# Nanobody substitutions against a kinesin motor domain-containing protein

The target is a kinesin motor domain-containing protein from Gammaproteobacteria, or possibly one domain of it. The site is largely helical, mixing charged side chains with small hydrophobic patches.

Target sequence: MQFILRIRPINHSDLGSECPYLVDEDDYAMYANGLLDDIASEVGVLSVSRSGDSLNIDVDDKIDEKQLKEIVKPYFSNDRFCKYRFVSLDVMS

Starting nanobody: QVQLQESGGGLVQPGGSLRLSCAASGTLIRYFSMGWYRQAPGKERELVASINSLGRAKYAESVEGRFTISRDNVKNTLYLQMNSLKPEDTAMYYCRDRSRNSWGQGTQVTVSS

Backbone model:
């Protein structure tokens, strides 16, 4: 089963005491590739590919959307919150 | 600029142990998936072990149970503990930042009586 995870870079409206600086385009791409490799290492994930802000995630048929959300959730918290943001996770049909 | 420096290779007898280290600079390895690869003469470079930013490790079937990948985020260093070494483990071992396609120069491991 395939899903699309959409992320985005930090923008000016996100800036504040928690995230004081933008992440430039090259650094964002670096962190997005890191996210791809991290998700690809999870149990039940068969493959991950990235095109810009979209990660295409192929998972074992036993994994549903709710389970995949829980699998990816840790990668959007703590010191990653200022690297990239979660936008959506959708089933590809 | 990412720089990766491997060390800890050498000559060891079958059944012995070695610990490889990879000192990283120009990046904080804690945010990225890291890996150890090896290449024996005449063979393609193969993944031995990987560890993602949350510490989830994967191993090649041929080394599972014998090798342990780990990292020290304070020292910015990746490790490979190799136990129960076999002649088939003889290869050049490379550290890689998988997210940035950065490689170290390699450290030779030779398992021979």
């Amino acid at each position: 089963m395939q899903f699309i995870l959409r992320i985005r870079p930090i923008n000016h409206s996100d800036l504040g005491s928690e995230c004081p600086y933008l992440v430039d385009e090259d650094d964002y791409a670096m962190y997005a590739n890191g996210l791809l490799d991290d998700i690809a290492s999870e149990v039940g994930v068969l493959s991950v590919s990235r095109s810009g802000d979209s990660l295409n995630i192929d998972v074992d048929d036993k994994i549903d959307e709710k389970q995949l959300k829980e699998i990816v959730k840790p990668y959007f918290s703590n010191d990653r919150f200022c690297k990239y943001r979660f936008v959506s996770l959708d089933v590809m049909s | 600029q990412v720089q990766l420096q491997e060390s800890g290779g050498g000559l060891v007898q079958p059944g012995g142990s070695l610990r490889l280290s990879c000192a990283a600079s120009g990046t904080l390895i804690r945010y990225f998936s890291m890996g150890w690869y090896r290449q024996a003469p005449g063979k393609e470079r193969e993944l031995v072990a990987s560890i993602n930013s949350l510490g989830r490790a994967k191993y090649a079937e041929s080394v599972e149970g014998r090798f342990t990948i780990s990292r020290d985020n304070v020292k910015n260093t990746l490790y490979l503990q190799m136990n129960s070494l076999k002649p088939e483990d003889t290869a050049m071992y490379y550290c890689r930042d998988r997210s940035r396609n950065s490689w170290g120069q390699g450290t030779q491991v030779t398992v021979s009586s």

Numbering runs sequentially along each chain, without an antibody scheme, and residues are the binder's unless marked as the target's. All structures and binding changes are computational predictions, not observations. Each design is made from the incumbent, the best so far.

## Design 1: Phe32Leu/Ser53Thr

Phe32Leu/Ser53Thr seems to hurt predicted binding. In the incumbent, CDR1's Phe32 rests against target Met30 and Tyr31, while CDR2's Ser53 hydrogen-bonds to target Asp38 and Arg80. The variant cannot be placed reliably, and neither substitution can be blamed alone.

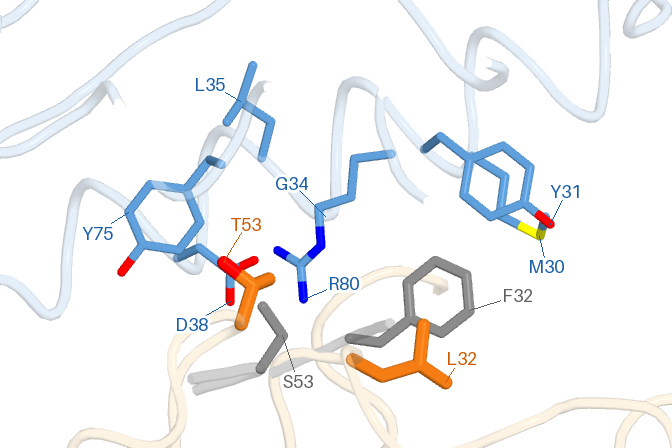
Ser53Thr/Phe32Leu overlaid on the incumbent's pose, with old side chains gray, new ones orange and target residues, including Met30, Tyr31 and Asp38, blue. Only one of the repeated predictions is pictured each time, with dashes for its possible hydrogen bonds; some don't hold up in repeat predictions, and the text doesn't count them.

## Design 2: Ser53Gly

Against Ser53Gly, the incumbent is predicted to remain the better binder. The new pose is uncertain, but glycine lacks the hydroxyl that bonds to target Asp38 and Arg80, and it may also loosen CDR2.

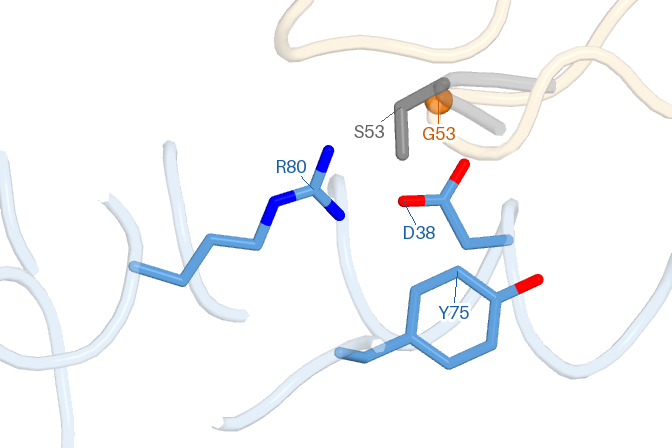
Ser53Gly overlaid on the incumbent's pose, beside target Asp38, Tyr75 and Arg80.

## Design 3: Arg30Tyr/Asn52Glu

Arg30Tyr/Asn52Glu is a predicted regression. CDR1 loses the charge behind Arg30's salt bridge to target Asp79. In CDR2, an acid replaces Asn52 beside target Asp38, which could cause repulsion. No dependable pose emerges to support either explanation.

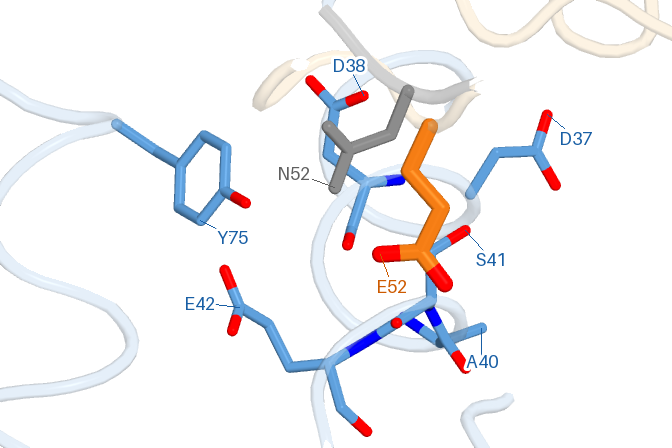
Asn52Glu overlaid on the incumbent's pose, near target Asp38, Ser41 and Tyr75.

## Design 4: Leu54Pro

Predicted affinity for Leu54Pro goes down. Leu54 in CDR2 covers target Pro74 and Tyr75. The variant's placement is unresolved, but proline has less reach and may distort the loop.

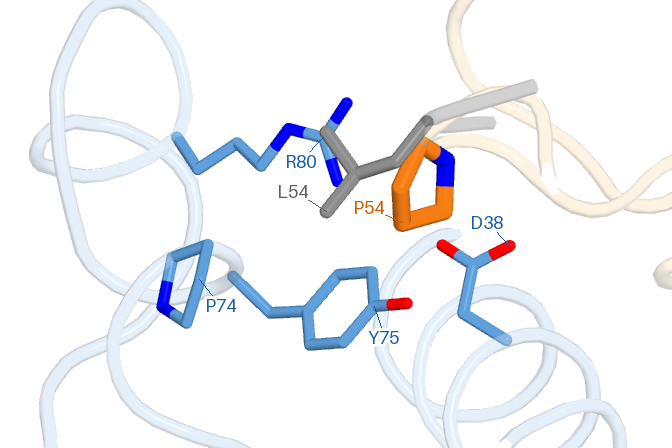
Leu54Pro overlaid on the incumbent's pose, beside target Pro74 and Tyr75.

## Design 5: Ser33Arg/Lys58Gln

The modelled affinity of Ser33Arg/Lys58Gln rises, making it the incumbent. In CDR1, Arg33 keeps serine's contact with target Asp37 and also reaches target Ser41. In CDR2, Gln58 bonds to the target backbone at Ser41 instead of Ala40.

Elsewhere, Asn52 trades packing for a hydrogen bond with target Ser41, and Arg98 gains a salt bridge to target Asp37. Arginine plausibly suits this acidic helix, but the gain belongs to the pair.

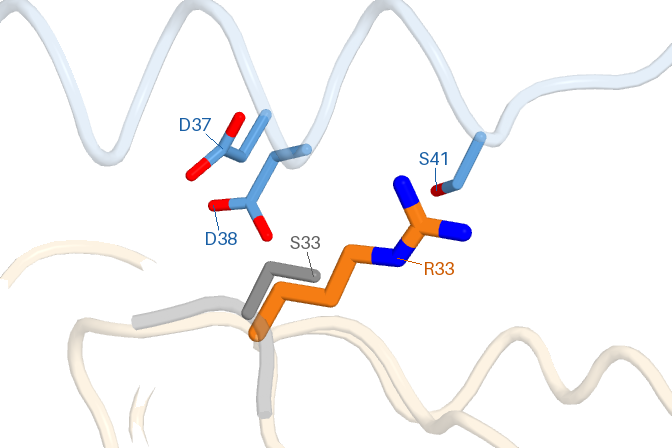
Ser33Arg with target Asp37, Asp38 and Ser41.

## Design 6: Ser99Val

Ser99Val seems to help predicted binding and is kept. The incumbent's Ser99, in CDR3, only grazes target Gly34 and Asp37, whereas valine sits against target Asn33. Its branched side chain may fill the space better. Ser53 also gains a backbone hydrogen bond to target Arg80.

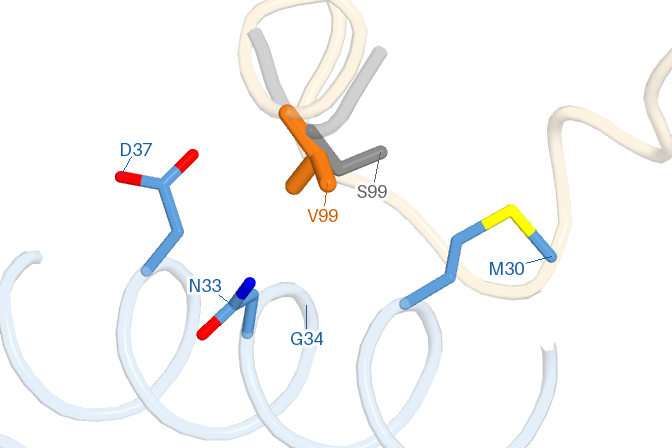
Ser99Val with target Met30, Asn33, Gly34 and Asp37.

## Design 7: Tyr31Ser/Val99Glu

The incumbent is expected to bind better than Tyr31Ser/Val99Glu. Binder Tyr31's packing against target Tyr31, Asp79 and Lys83 gives way to a backbone hydrogen bond to that lysine. Glu99 leaves target Asn33 and forms a salt bridge with target Lys83.

The pose shifts, parting Phe32 from target Met30 and Gly34 and breaking Arg30's salt bridge. The new polar contacts apparently fail to repay these losses.

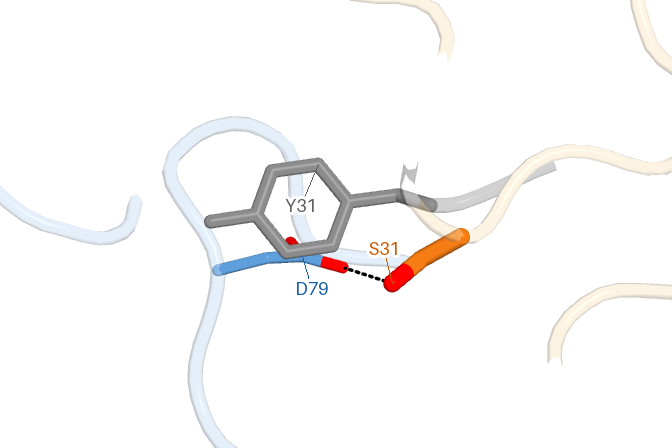
Tyr31Ser near target Asp79, with the old binder overlaid on the new pose.

## Design 8: Phe32Leu/Arg33Lys/Ser53Asp/Arg100Leu

Phe32Leu/Arg33Lys/Ser53Asp/Arg100Leu is a large predicted regression, with no reliable pose. In the incumbent, Phe32 and CDR3's Arg100 touch target Met30, and Arg33 pairs with target Asp37. Repulsion between Asp53 and target Asp38 is one of several possible causes.

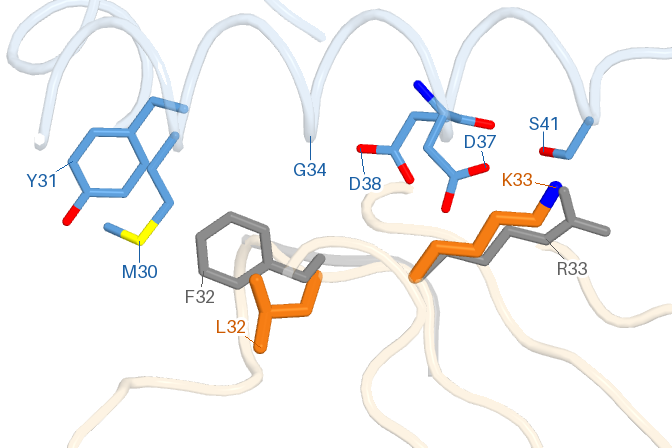
Arg33Lys/Phe32Leu overlaid on the incumbent's pose, near target Met30, Tyr31 and Asp37.

## Design 9: Arg33Pro/Arg98Phe

Predicted affinity for Arg33Pro/Arg98Phe drops sharply. The two arginines, in CDR1 and CDR3, form salt bridges with target Asp37 that neither replacement can make. Proline may also strain CDR1, though the pose is too uncertain to tell.

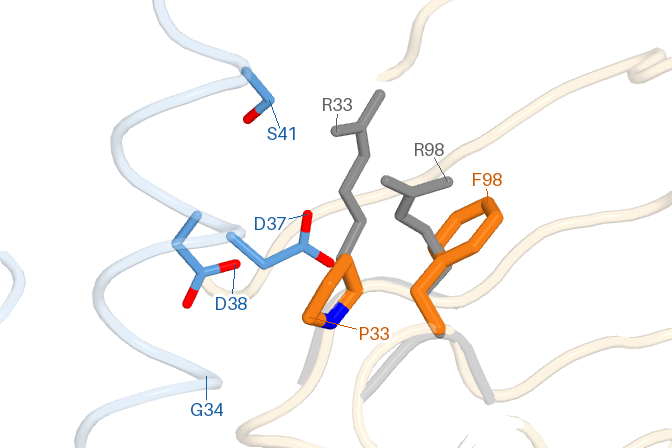
Arg33Pro/Arg98Phe overlaid on the incumbent's pose, near target Asp37 and Ser41.

## Design 10: Asn52Tyr

The modelled affinity of Asn52Tyr sinks far below the incumbent's. Asn52 lies against target Asp38 and hydrogen-bonds to target Ser41 and Tyr75. The variant has no convincing placement; a ring is probably too bulky for this polar niche.

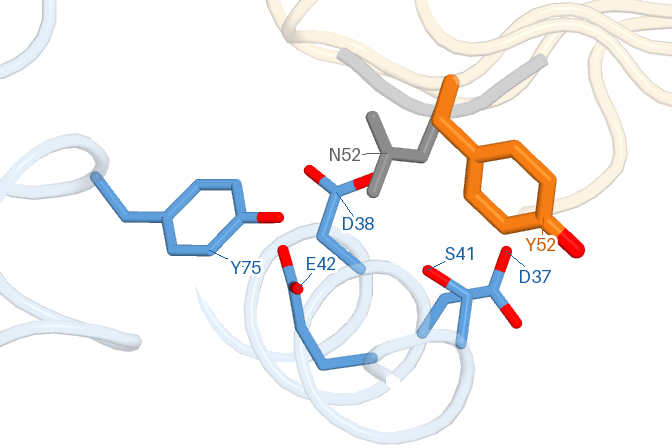
Asn52Tyr with target Asp38, Ser41 and Tyr75.

## Design 11: Arg33Lys/Asn52Ser/Ser53Leu/Leu54Ile

Arg33Lys/Asn52Ser/Ser53Leu/Leu54Ile seems to hurt predicted binding badly. It alters a partner of target Asp37 along with the CDR2 stretch that grips target Asp38, Tyr75 and Arg80. Lost hydrogen bonds are plausible, but no trustworthy pose results and the effects cannot be separated.

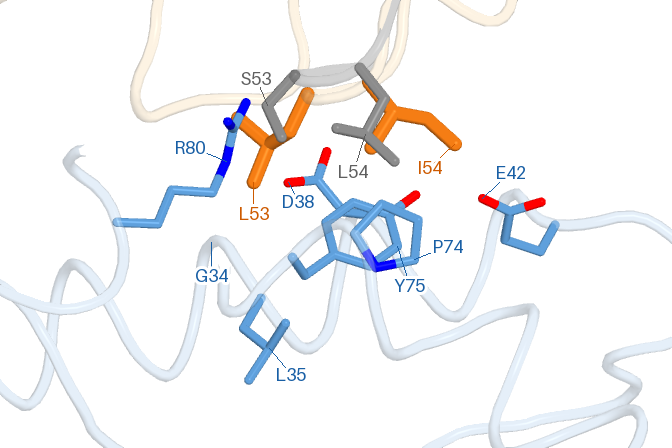
Ser53Leu/Leu54Ile overlaid on the incumbent's pose, near target Asp38, Pro74 and Tyr75.

## Design 12: Tyr31Arg

Tyr31Arg is predicted to roughly match the incumbent, which stays. Arginine retains contact with target Tyr31 but not target Asp79 or Lys83. Arg30's salt bridge and Val99's contact with target Asn33 also disappear. These losses do not explain the level result.

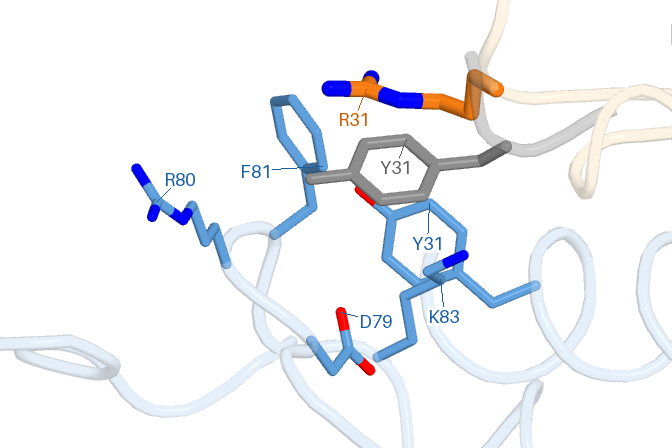
Tyr31Arg with target Tyr31, Asp79 and Lys83.

## Design 13: Tyr31Phe

Tyr31Phe brings essentially no predicted change and is not kept. Phenylalanine meets the same target residues as tyrosine, suggesting that the hydroxyl adds little. Asn52 loses its packing against target Asp38 at no evident cost.

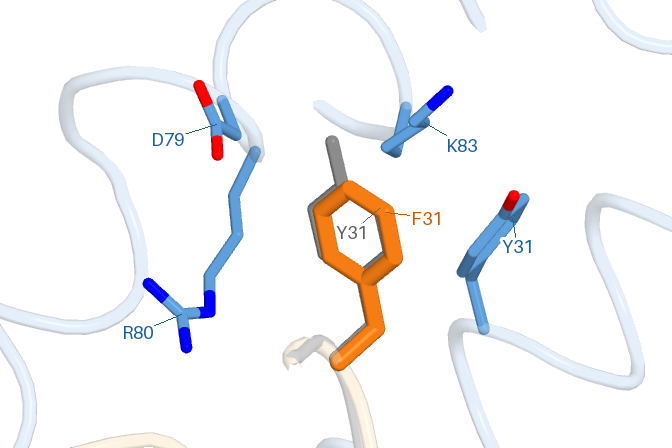
Tyr31Phe with target Tyr31, Asp79 and Lys83.

## Design 14: Arg98Phe

Predicted affinity for Arg98Phe goes up, and it becomes the incumbent. Phenylalanine still lies against target Asp37, although the salt bridges from positions 98 and 33 both vanish and Arg100 leaves target Met30. Val99 gains contact with target Gly34 and a backbone hydrogen bond to target Asp37, so the ring may seat CDR3 better.

This points to Arg33Pro, alone or in combination, as the likely problem in design 9.

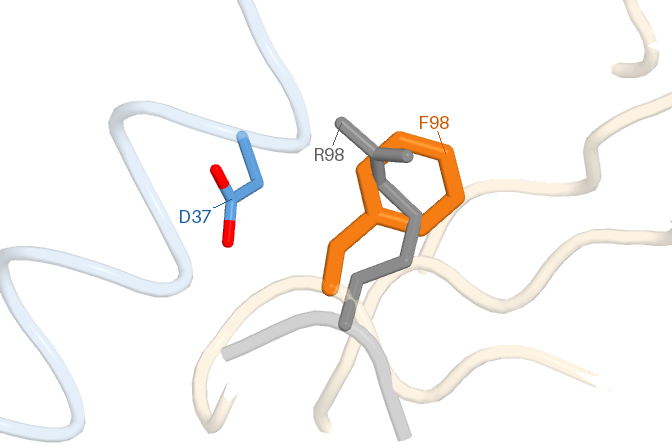
Arg98Phe with target Asp37.

## Design 15: Leu28Ile/Arg30Thr/Arg56His/Ala57Thr

The modelled affinity of Leu28Ile/Arg30Thr/Arg56His/Ala57Thr rises above the incumbent's, and all four substitutions carry forward. In CDR2, His56 replaces a salt bridge to target Glu42 with a hydrogen bond. Asn52 now bonds to that glutamate too, and Arg33 to the backbone of target Asp37.

Thr30 gives up the bridge to target Asp79, and binder Tyr31 leaves target Tyr31 and Lys83. Positions 28 and 57 make no lasting contact before or after. The richer hydrogen bonding may explain the gain, but no single substitution can be credited.

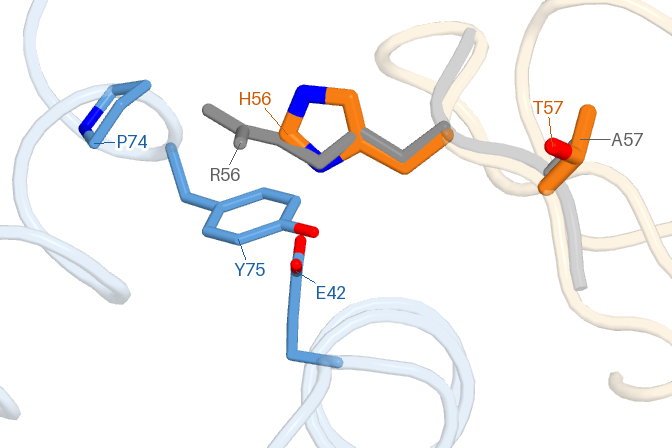
Arg56His/Ala57Thr with target Glu42, Pro74 and Tyr75.

## Design 16: Leu54Val

Leu54Val seems to hurt predicted binding severely. Valine still touches target Pro74 and Tyr75 but no longer reaches target Arg80. Phe32 also loses target Gly34, and Arg33 its bond to the target backbone. Leucine's extra length may help seat the wider interface.

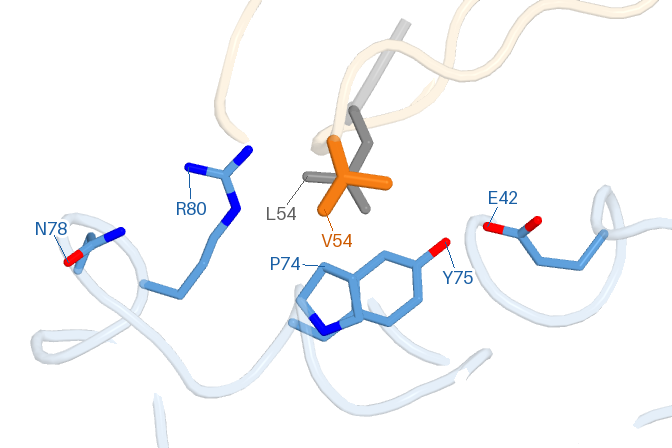
Leu54Val with target Pro74, Tyr75 and Arg80.

## Design 17: His56Ser

Against His56Ser, the incumbent is expected to remain the better binder. Serine only brushes target Glu42, where histidine both packs and hydrogen-bonds. Asn52's bond to that glutamate and Ser53's backbone bond to target Arg80 also go, suggesting that histidine supports its CDR2 neighbours.

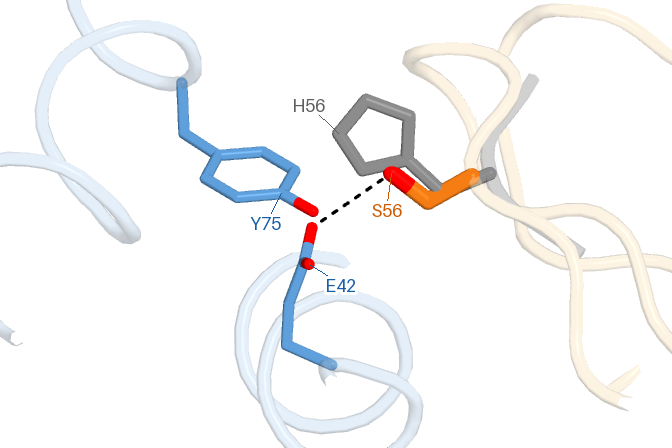
His56Ser with target Glu42 and Tyr75.

## Design 18: Thr30Ser/Asn52Leu

Thr30Ser/Asn52Leu is a steep predicted regression, and its pose is undetermined. Thr30 has no stable partner, whereas Asn52 hydrogen-bonds to target Asp38, Ser41, Glu42 and Tyr75. Nonpolar leucine is therefore the likelier cause, though it is not tested alone.

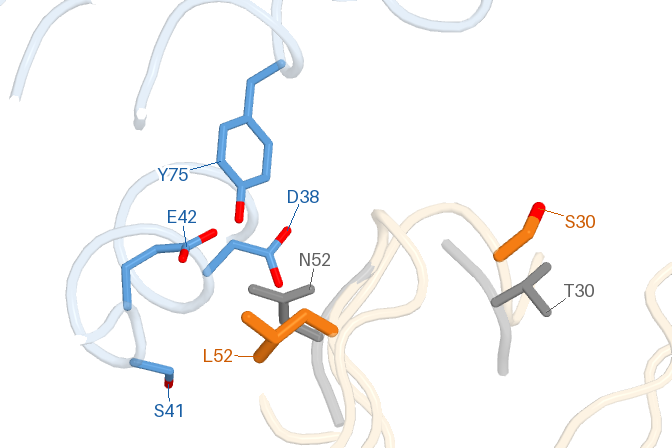
Asn52Leu/Thr30Ser with target Asp38, Ser41, Glu42 and Tyr75.

## Design 19: Phe98Met

Predicted affinity for Phe98Met falls sharply. Methionine scarcely reaches target Asp37, and Val99 loses its bond to that residue along with its packing against target Met30 and Asn33. Arg33 regains its salt bridge, apparently without compensating. A rigid ring may brace CDR3 better than a flexible chain.

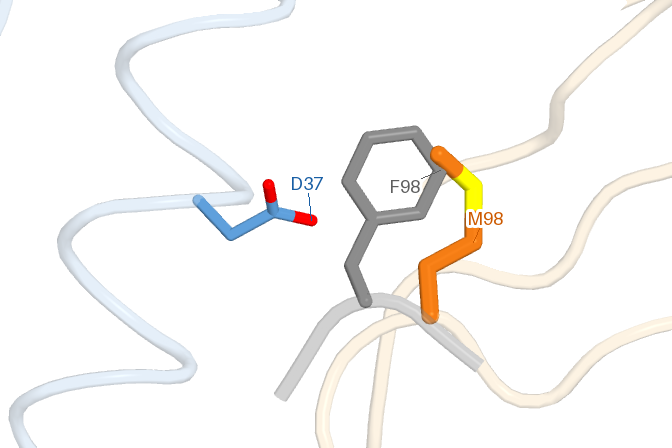
Phe98Met with target Asp37.

## The final design

Design 15 is the overall best, with a confidently modelled interface and predicted binding far better than the start's. It carries Leu28Ile/Arg30Thr/Ser33Arg/Arg56His/Ala57Thr/Lys58Gln/Arg98Phe/Ser99Val.

Final sequence: QVQLQESGGGLVQPGGSLRLSCAASGTIITYFRMGWYRQAPGKERELVASINSLGHTQYAESVEGRFTISRDNVKNTLYLQMNSLKPEDTAMYYCRDFVRNSWGQGTQVTVSS

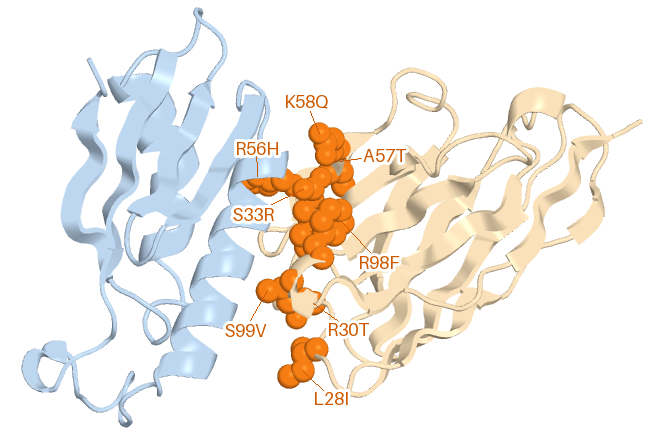
The final complex, with the target pale blue, the binder pale orange and side chains that differ from the start as orange spheres.

## What this target wants

The predictions favor a compact polar centre in CDR2: Asn52 and Ser53 bonding around target Asp38, with His56 engaging target Glu42. Beside it, Leu54 has the reach to span target Pro74, Tyr75 and Arg80.

Along the target helix bearing Met30 and Asp37, they favor keeping Phe32 and Arg33, with an aromatic ring at 98 and a small hydrophobic valine at 99. Position 31 is more tolerant, accepting phenylalanine or arginine. The target's acids do not all need positive partners, since predicted binding improves twice while salt bridges are lost.

The predictions argue against bulk at 52, glycine at 53, valine or proline at 54, serine at 56 and methionine at 98. On evidence from combined substitutions only, they also discourage proline at 33, leucine at 52 and acids at 52, 53 or 99.